The binder, an antibody Fv, covers a surface of the Erythrobacter BolA family transcriptional regulator that runs from a helix bearing basic and hydrophobic side chains, across neighbouring strands, to an acidic loop.

Target sequence: MPMSAREIEDAILAALPGAVVELTDLAGDDDHWAAKVTAPQFAGLSRVAQHKLVYNALGGRMGGVLHALQVTTAVPT

Starting Fv: VH: QVQLVQSGAEVKKPGSSVKVSCKASGGSFKYIVISWVRQAPGQGLEWMGGIIPRLGTANYAQKFQGRVTITADESTSTAYMELSSLRSEDTAVYYCARRPLGFHLAGKDVWGKGTTVTVSS VL: QSVLTQPPSVSAAPGQKVTISCSGSSSKMDDTAVSWYQQLPGTAPKLLIYDEDERASGIPDRFSGSKSGTSATLGITGLQTGDEADYYCGTTDLSKETVMVFGGGTKLTVL

Predicted complex (target, then binder):
């Protein structure tokens, strides 16, 4: 079973306390997601490092029960 | 194993168009990006454009904007690149490449063997 | 125009180490992921390194990558004659994942 939007959001929030997560179902298939993640932990990190924090929060579930996740990162203003 | 099978070599006259196909053998077009990269003789790699087949989202290098069209058909697992108004400097090997959507899976990219397009009068 | 700069050629003896640099402007490097590709003569490119420092599947650990500021580096240790090839850095735009840019390429000669 693919990860639900709630499960994706919960995993990100557990790893990045204080983050704001906005999920969009890109294909309308509950299996093709875009995540906009705003988190204070991103400050001072390169864009790739910010993305790695998000993917690491999913703990290797990418490619298994989560097939596609496009990520946009931002530092809180 | 996923392989990308490209259409055969083409010889074209200036001013014509060419359409190169790229079929995934043993895989699907879900959750991927297809890129088109060309290489003129003795030259480096040049990105032309790419597409996310599931979304239909295509982007093109500015140099080719207006001359290149990239499409994909999920039902046949085939991507296409069409280049119009051909010139002799478009003579090159045209590669398609497939990588997972999202950078976490980029380590599993696959390249086609290339399609030689020769433009001569 | 030329967004990513690589040296045109490098050379070293078998068993030695070589590094290949790739540099660009901060506007071209800060929001991209850097990858490295090997192209053996007459073949399609092959991914070596992605996300700046991660080895692709099946790539031996004598290949390594790093990025500092607007410069990325491919390192190859224990050089073998089979490593003689063209090497390209490439960037993938993290906001438009279809968009890529390649460096001009570096010819490695193993003498």
């Amino acid at each position: 079973m693919p990860m639900s939007a709630r499960e994706i959001e919960d995993a990100i929030l557990a790893a990045l306390p204080g983050a704001v997560v906005e999920l969009t179902d890109l294909a309308g298939d509950d299996d093709h997601w875009a995540a906009k993640v705003t988190a204070p932990q991103f400050a001072g990190l390169s864009r790739v490092a910010q993305h790695k924090l998000v993917y690491n929060a999913l703990g290797g579930r990418m490619g298994g029960v989560l097939h596609a996740l496009q990520v946009t990162t931002a530092v809180p203003t | 194993q996923v392989q990308l099978v490209q259409s055969g070599a083409e010889v074209k006259k200036p001013g014509s168009s060419v359409k190169v196909s790229c079929k995934a053998s043993g895989g699907s077009f879900k959750y991927i990006v297809i890129s088109w990269v060309r290489q003129a003789p003795g030259q480096g790699l040049e990105w032309m454009g790419g597409i996310i087949p599931r979304l239909g989202t295509a982007n093109y290098a500015q140099k080719f904007q207006g001359r290149v069209t990239i499409t994909a058909d999920e039902s046949t697992s085939t991507a296409y690149m069409e280049l119009s108004s051909l010139r002799s400097e478009d003579t090159a090997v045209y590669y398609c490449a497939r990588r997972p959507l999202g950078f976490h899976l980029a380590g599993k990219d696959v390249w086609g063997k290339g399609t030689t397009v020769t433009v001569s009068s | 125009q030329s967004v990513l700069t690589q040296p045109p050629s490098v050379s070293a003896a078998p068993g030695q180490k070589v590094t290949i640099s790739c540099s660009g402007s901060s506007s071209k490097m800060d929001d991209t992921a850097v990858s490295w590709y090997q192209q053996l003569p007459g073949t399609a490119p092959k991914l070596l390194i992605y996300d700046e420092d991660e080895r692709a599947s099946g790539i031996p650990d004598r290949f390594s990558g790093s990025k500092s500021g607007t410069s990325a580096t491919l390192g190859i240790t224990g050089l073998q004659t089979g490593d003689e090839a063209d090497y390209y850095c490439g960037t993938t735009d993290l906001s438009k994942e279809t968009v890529m840019v390649f460096g001009g390429g570096t010819k490695l000669t193993v003498l």

All structures and binding outcomes here come from prediction, not measurement. Residues are numbered sequentially along each chain.

At the start, the light chain faces target R47, V48, H51 and K52 on the helix. CDR-H3 reaches from that helix to target Q70, while CDR-H1 and CDR-H2 meet the stretch from target L26 to H32. Each design modifies the best one so far, the incumbent.

## Design 1

Heavy-chain F103A with light-chain T32F performs on a par with the starting Fv in silico, and neither mutation is kept. The heavy-chain phenylalanine rests against target H51, K52 and Y55, whereas alanine only grazes Y55. The new light-chain ring, like the threonine before it, just brushes target V48. The contacts do not explain why losing so much packing costs nothing apparent.

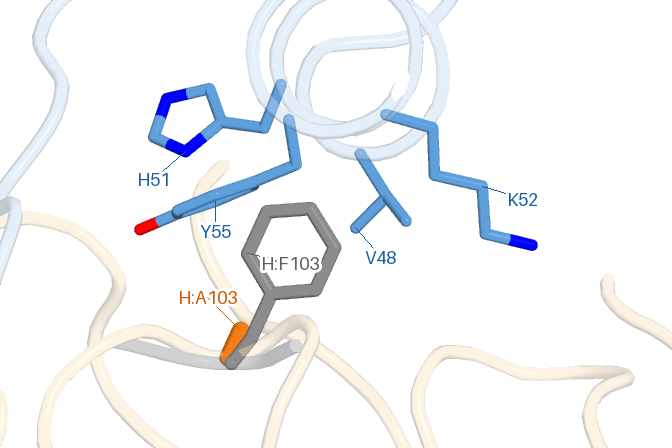
Heavy-chain F103A is shown with the old side chain in gray, the new one in orange, and target V48, H51, K52 and Y55 in blue. Dashes in these pictures mark polar contacts in a single prediction; the discussion ignores those that don't recur across predictions.

## Design 2

Light-chain T32S/E97P roughly matches the incumbent, which stays in place. Serine remains at the fringe of target V48, and proline settles against target Q70, which the glutamate hardly reached. That added contact brings the pair no evident predicted benefit.

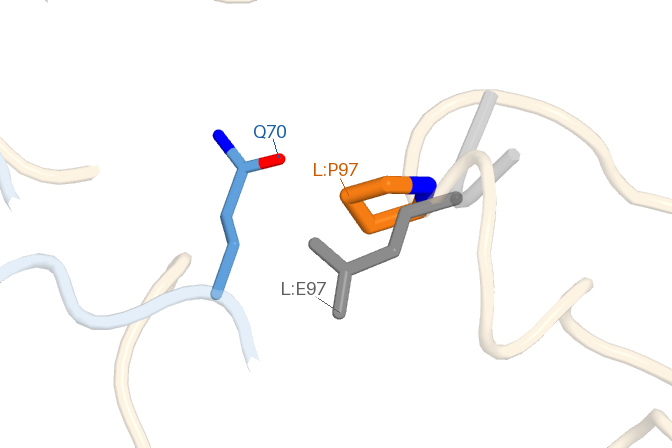
Light-chain E97P appears beside target Q70.

## Design 3

Combining heavy-chain F103H with light-chain L94I underperforms in silico. Histidine hydrogen-bonds to target H51 and Y55 but gives up the phenylalanine's packing against K52 and Y55. Isoleucine retains the leucine's contacts with target R47 and H51 but loses V48, and heavy-chain R54 separates from target A27. Since even alanine is tolerated at heavy-chain 103 in design 1, the altered branching at light-chain 94 is a plausible cause.

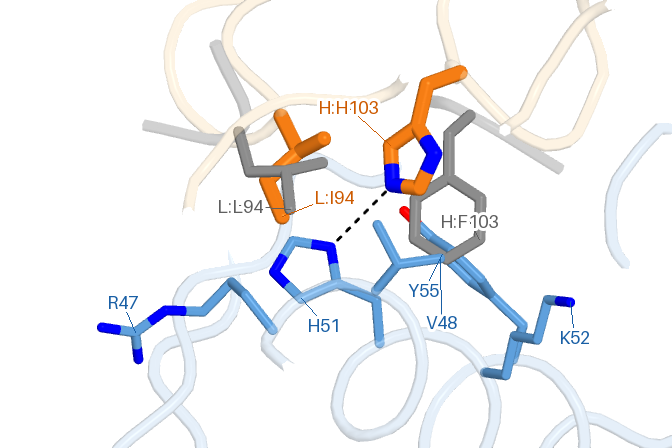
Light-chain L94I and heavy-chain F103H are drawn with target R47, V48, H51, K52 and Y55.

## Design 4

With light-chain D31E/D53N, the computed result is about level and the incumbent stands. The longer glutamate preserves the salt bridge to target R47. Neutral asparagine forfeits the aspartate's bridge to target K52, a loss that may be cushioned by light-chain E54, which pairs with the same lysine.

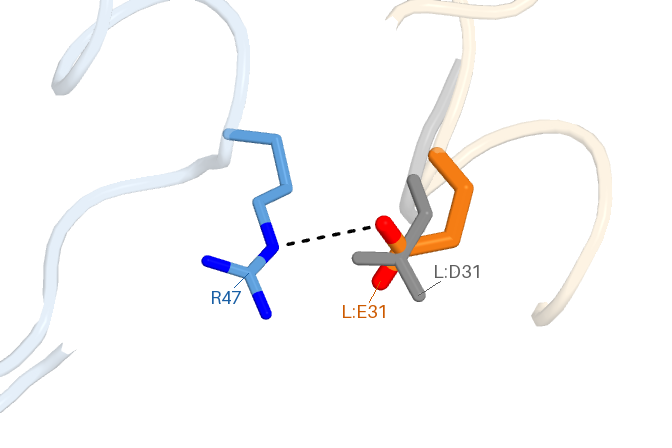
Light-chain D31E is shown next to target R47.

## Design 5

Heavy-chain H104L/L105N ties with the incumbent in silico and is set aside. Leucine at 104 keeps the histidine's contact with target Y55 but not with M62, while either residue at 105 only skims target G63. Packing against Y55 apparently does not require an imidazole ring.

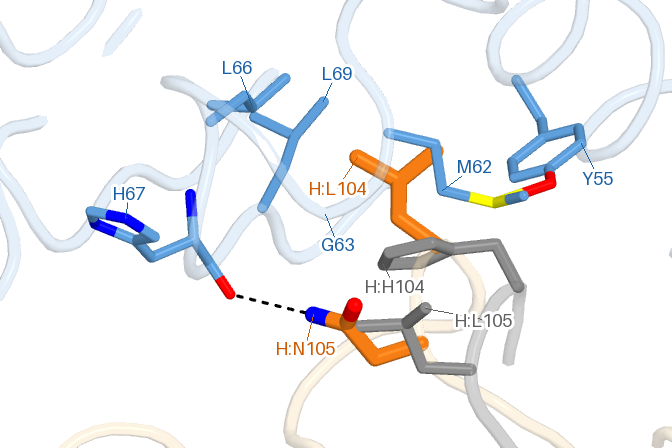
Heavy-chain H104L/L105N appears among target Y55, M62, G63, L66, H67 and L69.

## Design 6

Light-chain T32S/E52D outperforms the starting Fv in silico and becomes the incumbent. Each side chain loses a carbon, yet position 32 still grazes target V48 and position 52 still leans on it, so the contacts offer no explanation. The level result with T32S in design 2 hints that a shorter acid sits better beside this valine, but E52D is not tested alone.

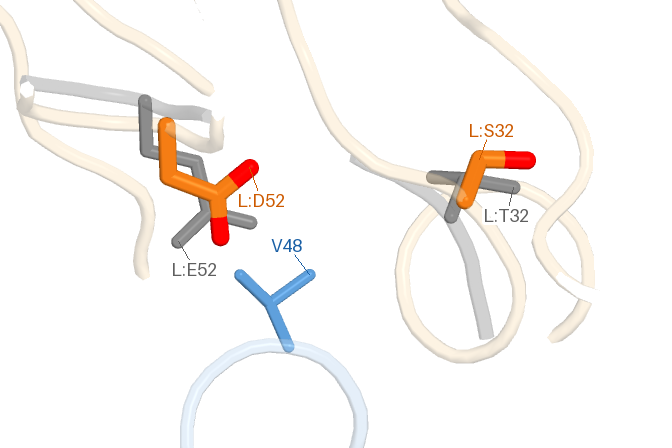
Light-chain T32S/E52D is drawn with target V48.

## Design 7

Heavy-chain G102S plus light-chain L94F underperforms the new incumbent in silico. Where glycine lightly touched target Y55 and L69, serine forms a hydrogen bond to the L69 backbone. Phenylalanine covers target R47, V48 and H51, as leucine did. No lost contact accounts for the decline: the ring may fit the helix less well, or CDR-H3 may need the backbone freedom of glycine.

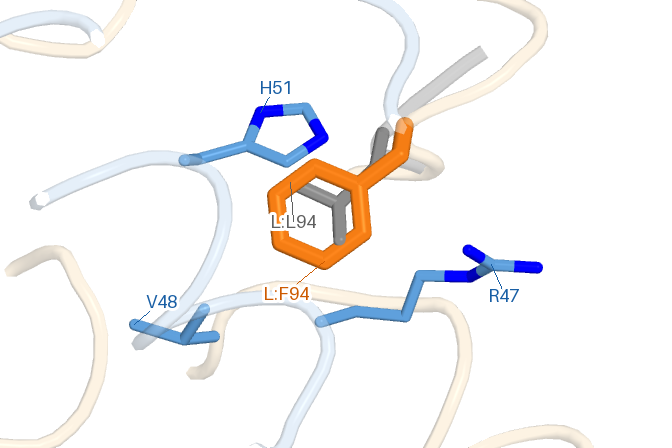
Light-chain L94F is shown with target R47, V48 and H51.

## Design 8

The heavy-chain pair Y31R/L101M outperforms the incumbent in silico, and both mutations carry forward. Tyrosine hydrogen-bonded to target D31 and H67 and lay against them and H32. Arginine instead forms a salt bridge with target D31, lies along D31, H67 and A68, and makes a backbone hydrogen bond to H32 as heavy-chain K30 loses its own.

Methionine keeps the leucine's contacts with target A68 and Q70 and extends to H32. A positive charge suits the acidic loop, and a flexible hydrophobic chain can follow the strands, so either mutation could contribute.

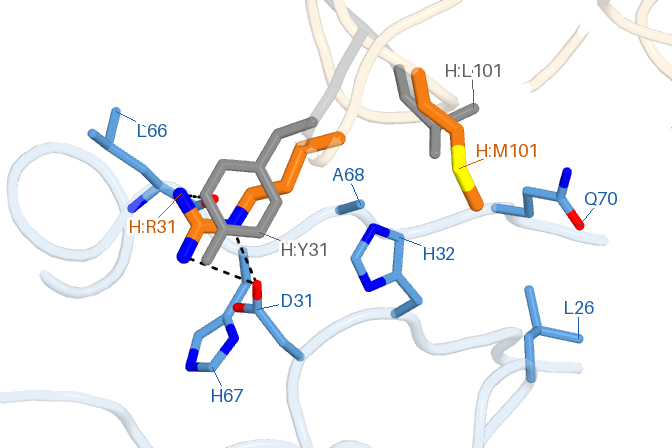
Heavy-chain Y31R/L101M appears with target residues including D31, H32, H67, A68 and Q70.

## Design 9

Pairing heavy-chain H104V with light-chain D52Y gives a design that underperforms in silico. Valine holds the contact with target Y55 and adds L66, and tyrosine takes the aspartate's place against target V48. Nearby, however, heavy-chain G102 loses a backbone hydrogen bond to target Y55, and light-chain E54 stops packing against target K52. The branched valine or the bulky tyrosine may unsettle its own loop.

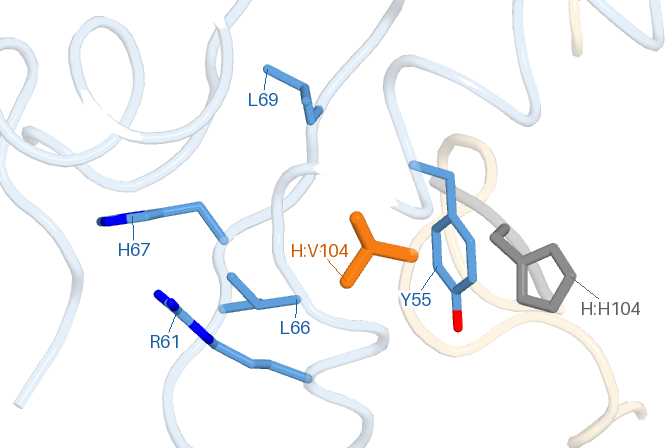
Heavy-chain H104V is drawn with target Y55, R61, L66, H67 and L69.

## Design 10

Heavy-chain R54F with light-chain S32M underperforms by a wide margin in silico. Phenylalanine preserves the arginine's packing against target A27 and H32 but cannot replace its salt bridge to D29. Heavy-chain R31 also loses its packing against target D31 and its backbone bond to H32, and heavy-chain L55 leaves target A27.

Methionine stays as peripheral to target V48 as serine was, and light-chain D31 regains a bridge to target R47 that had lapsed. Leaving target D29 unpaired looks like the likelier problem.

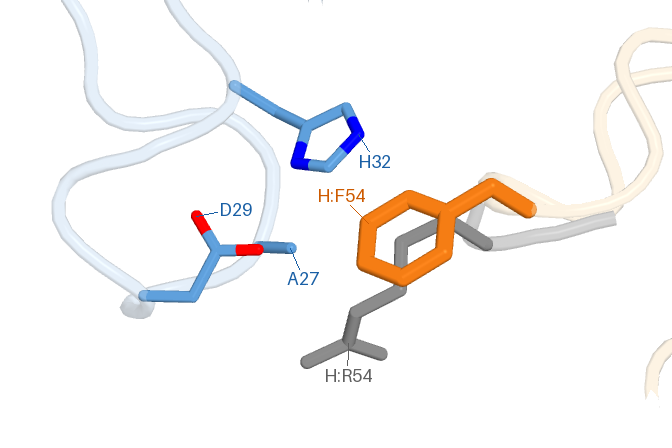
Heavy-chain R54F is shown beside target A27, D29 and H32.

## Design 11

In silico, heavy-chain H104G with light-chain E97P underperforms the incumbent. Glycine gives up the histidine's hold on target Y55 and finds no stable partner, while proline meets target Q70 as the glutamate now does. Heavy-chain L105 picks up target L66, but heavy-chain M101 loses target H32. Because E97P is tolerated in design 2, suspicion falls on the missing side chain at heavy-chain 104.

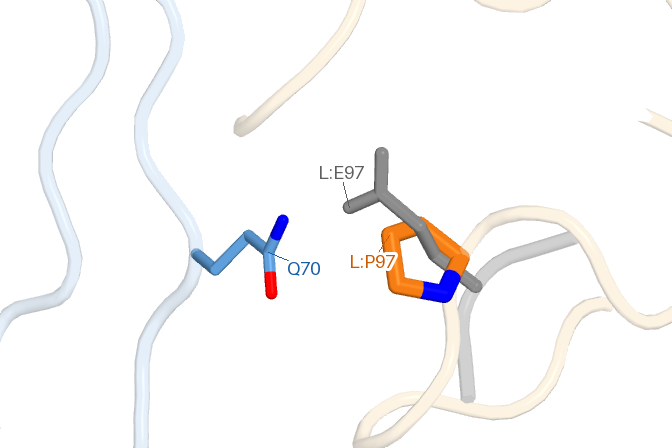
Light-chain E97P is drawn with target Q70.

## Design 12

Heavy-chain R54H and light-chain D51I together come out about even in silico, leaving the incumbent unchanged. Histidine trades the salt bridge to target D29 for a hydrogen bond, keeping H32 but losing A27. Isoleucine retains the aspartate's packing and backbone bond with target K52 and adds V48 and Y55.

Elsewhere, the backbone bond to target H32 passes from heavy-chain R31 back to K30, and heavy-chain R31 and M101 lose target H67 and H32, respectively. Gains on the helix may offset these losses.

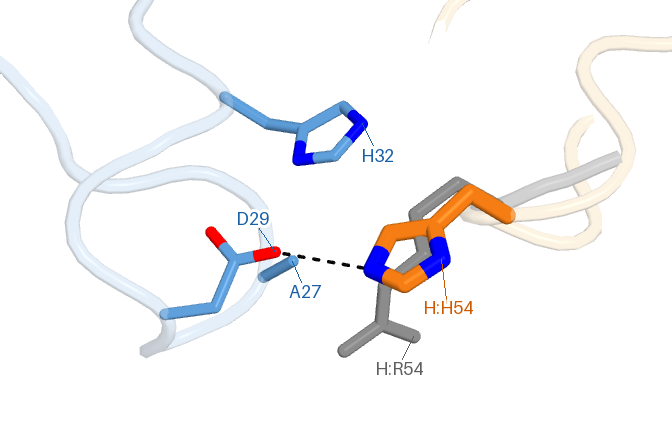
Heavy-chain R54H appears with target A27, D29 and H32.

## Design 13

Heavy-chain F103W with light-chain E54D outperforms in silico and takes over as the incumbent. Tryptophan lies against target Y55, by now the phenylalanine's only packing partner. Aspartate keeps the salt bridge to target K52 but not the glutamate's packing against it. A broader ring or a shorter, less mobile acid might help, though no new contact explains the gain.

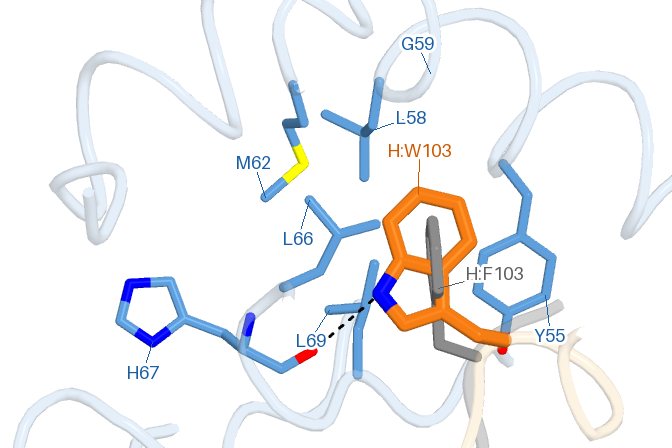
Heavy-chain F103W is shown among target Y55, L58, G59, M62, L66, H67 and L69.

## Design 14

The combination of heavy-chain L55Y and light-chain D53E sharply underperforms in silico. Leucine covered target L26 and A27, whereas tyrosine covers L26 and H32, and heavy-chain R54 loses A27 too. Glutamate maintains the salt bridge to target K52. The larger ring may displace CDR-H2 from the target loop, although the longer acid could share the blame.

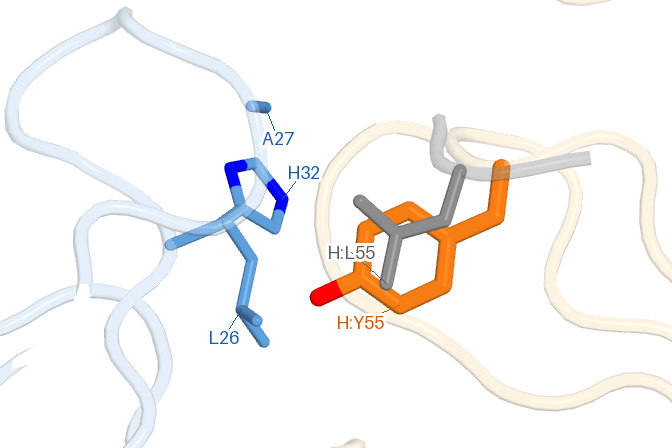
Heavy-chain L55Y is drawn beside target L26, A27 and H32.

## Design 15

Light-chain D54E/L94A also underperforms heavily in silico. Position 54 reverts to its original glutamate and still pairs with target K52. Alanine reaches only target R47, abandoning the leucine's contacts with V48 and H51. Light-chain E97 gains packing and a hydrogen bond with target Q70, without rescuing the design. Uncovering the helix probably matters, and the reversion may add to the cost.

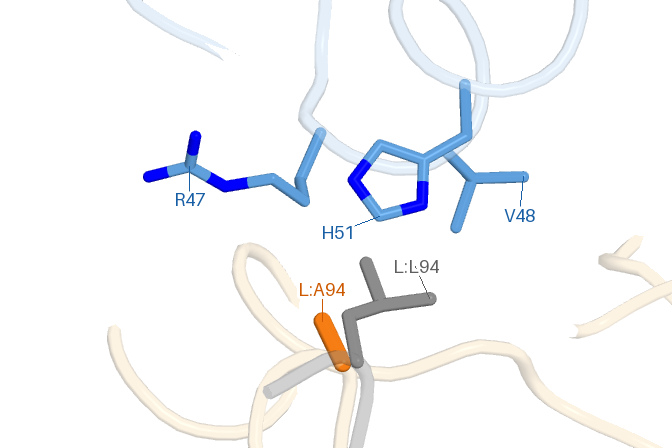
Light-chain L94A appears with target R47, V48 and H51.

## Design 16

Heavy-chain R54Q/G102P underperforms the incumbent by a large computed margin. Glutamine touches and hydrogen-bonds to target H32 but loses the arginine's contact with A27 and its bridge to D29. Proline presses against target Y55 and A68, where glycine made only glancing contacts. Meanwhile, heavy-chain M101 loses target A68 and heavy-chain L55 gains target H32. The unpaired D29 echoes design 10, though proline may also strain CDR-H3.

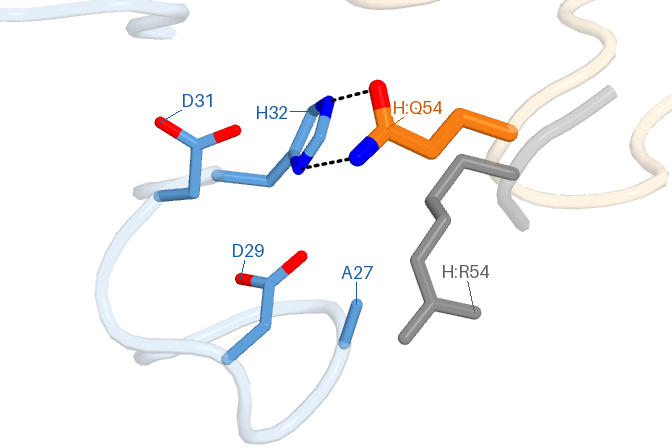
Heavy-chain R54Q is shown with target A27, D29, D31 and H32.

## The resulting Fv

Design 13 is the best overall, far outperforming the start in silico with a confidently predicted interface. It carries heavy-chain Y31R/L101M/F103W and light-chain T32S/E52D/E54D.

Final Fv: VH: QVQLVQSGAEVKKPGSSVKVSCKASGGSFKRIVISWVRQAPGQGLEWMGGIIPRLGTANYAQKFQGRVTITADESTSTAYMELSSLRSEDTAVYYCARRPMGWHLAGKDVWGKGTTVTVSS VL: QSVLTQPPSVSAAPGQKVTISCSGSSSKMDDSAVSWYQQLPGTAPKLLIYDDDDRASGIPDRFSGSKSGTSATLGITGLQTGDEADYYCGTTDLSKETVMVFGGGTKLTVL

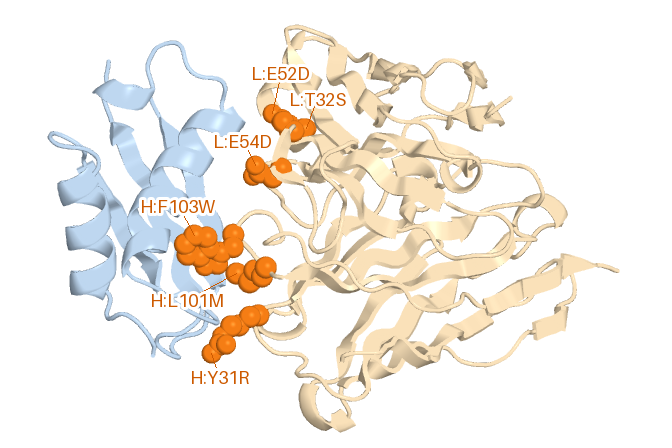
The whole final complex shows the target in pale blue and the binder in pale orange, with side chains that differ from the start as orange spheres.

## What the target wants

Because mutations come in pairs, preferences at single positions are inferences. At the acidic loop, the predictions favor arginines at heavy-chain 31 and 54, paired with target D31 and D29, and leucine at heavy-chain 55 against target L26 and A27. In CDR-H3, they favor methionine at 101 against target A68 and Q70, glycine at 102, and tryptophan at 103 with histidine or leucine at 104 against target Y55.

Along the helix, the favored light chain offers aspartates at 31 for target R47, at 53 and 54 for target K52, and at 52 beside target V48. Leucine at light-chain 94 spans target R47, V48 and H51.

The predictions argue against leaving target D29 without a polar partner, putting tyrosine at heavy-chain 55, replacing heavy-chain G102, or shrinking heavy-chain 104 to valine or glycine. They also favor leaving light-chain L94 alone, since designs with a smaller, larger or differently branched side chain there all underperform in silico.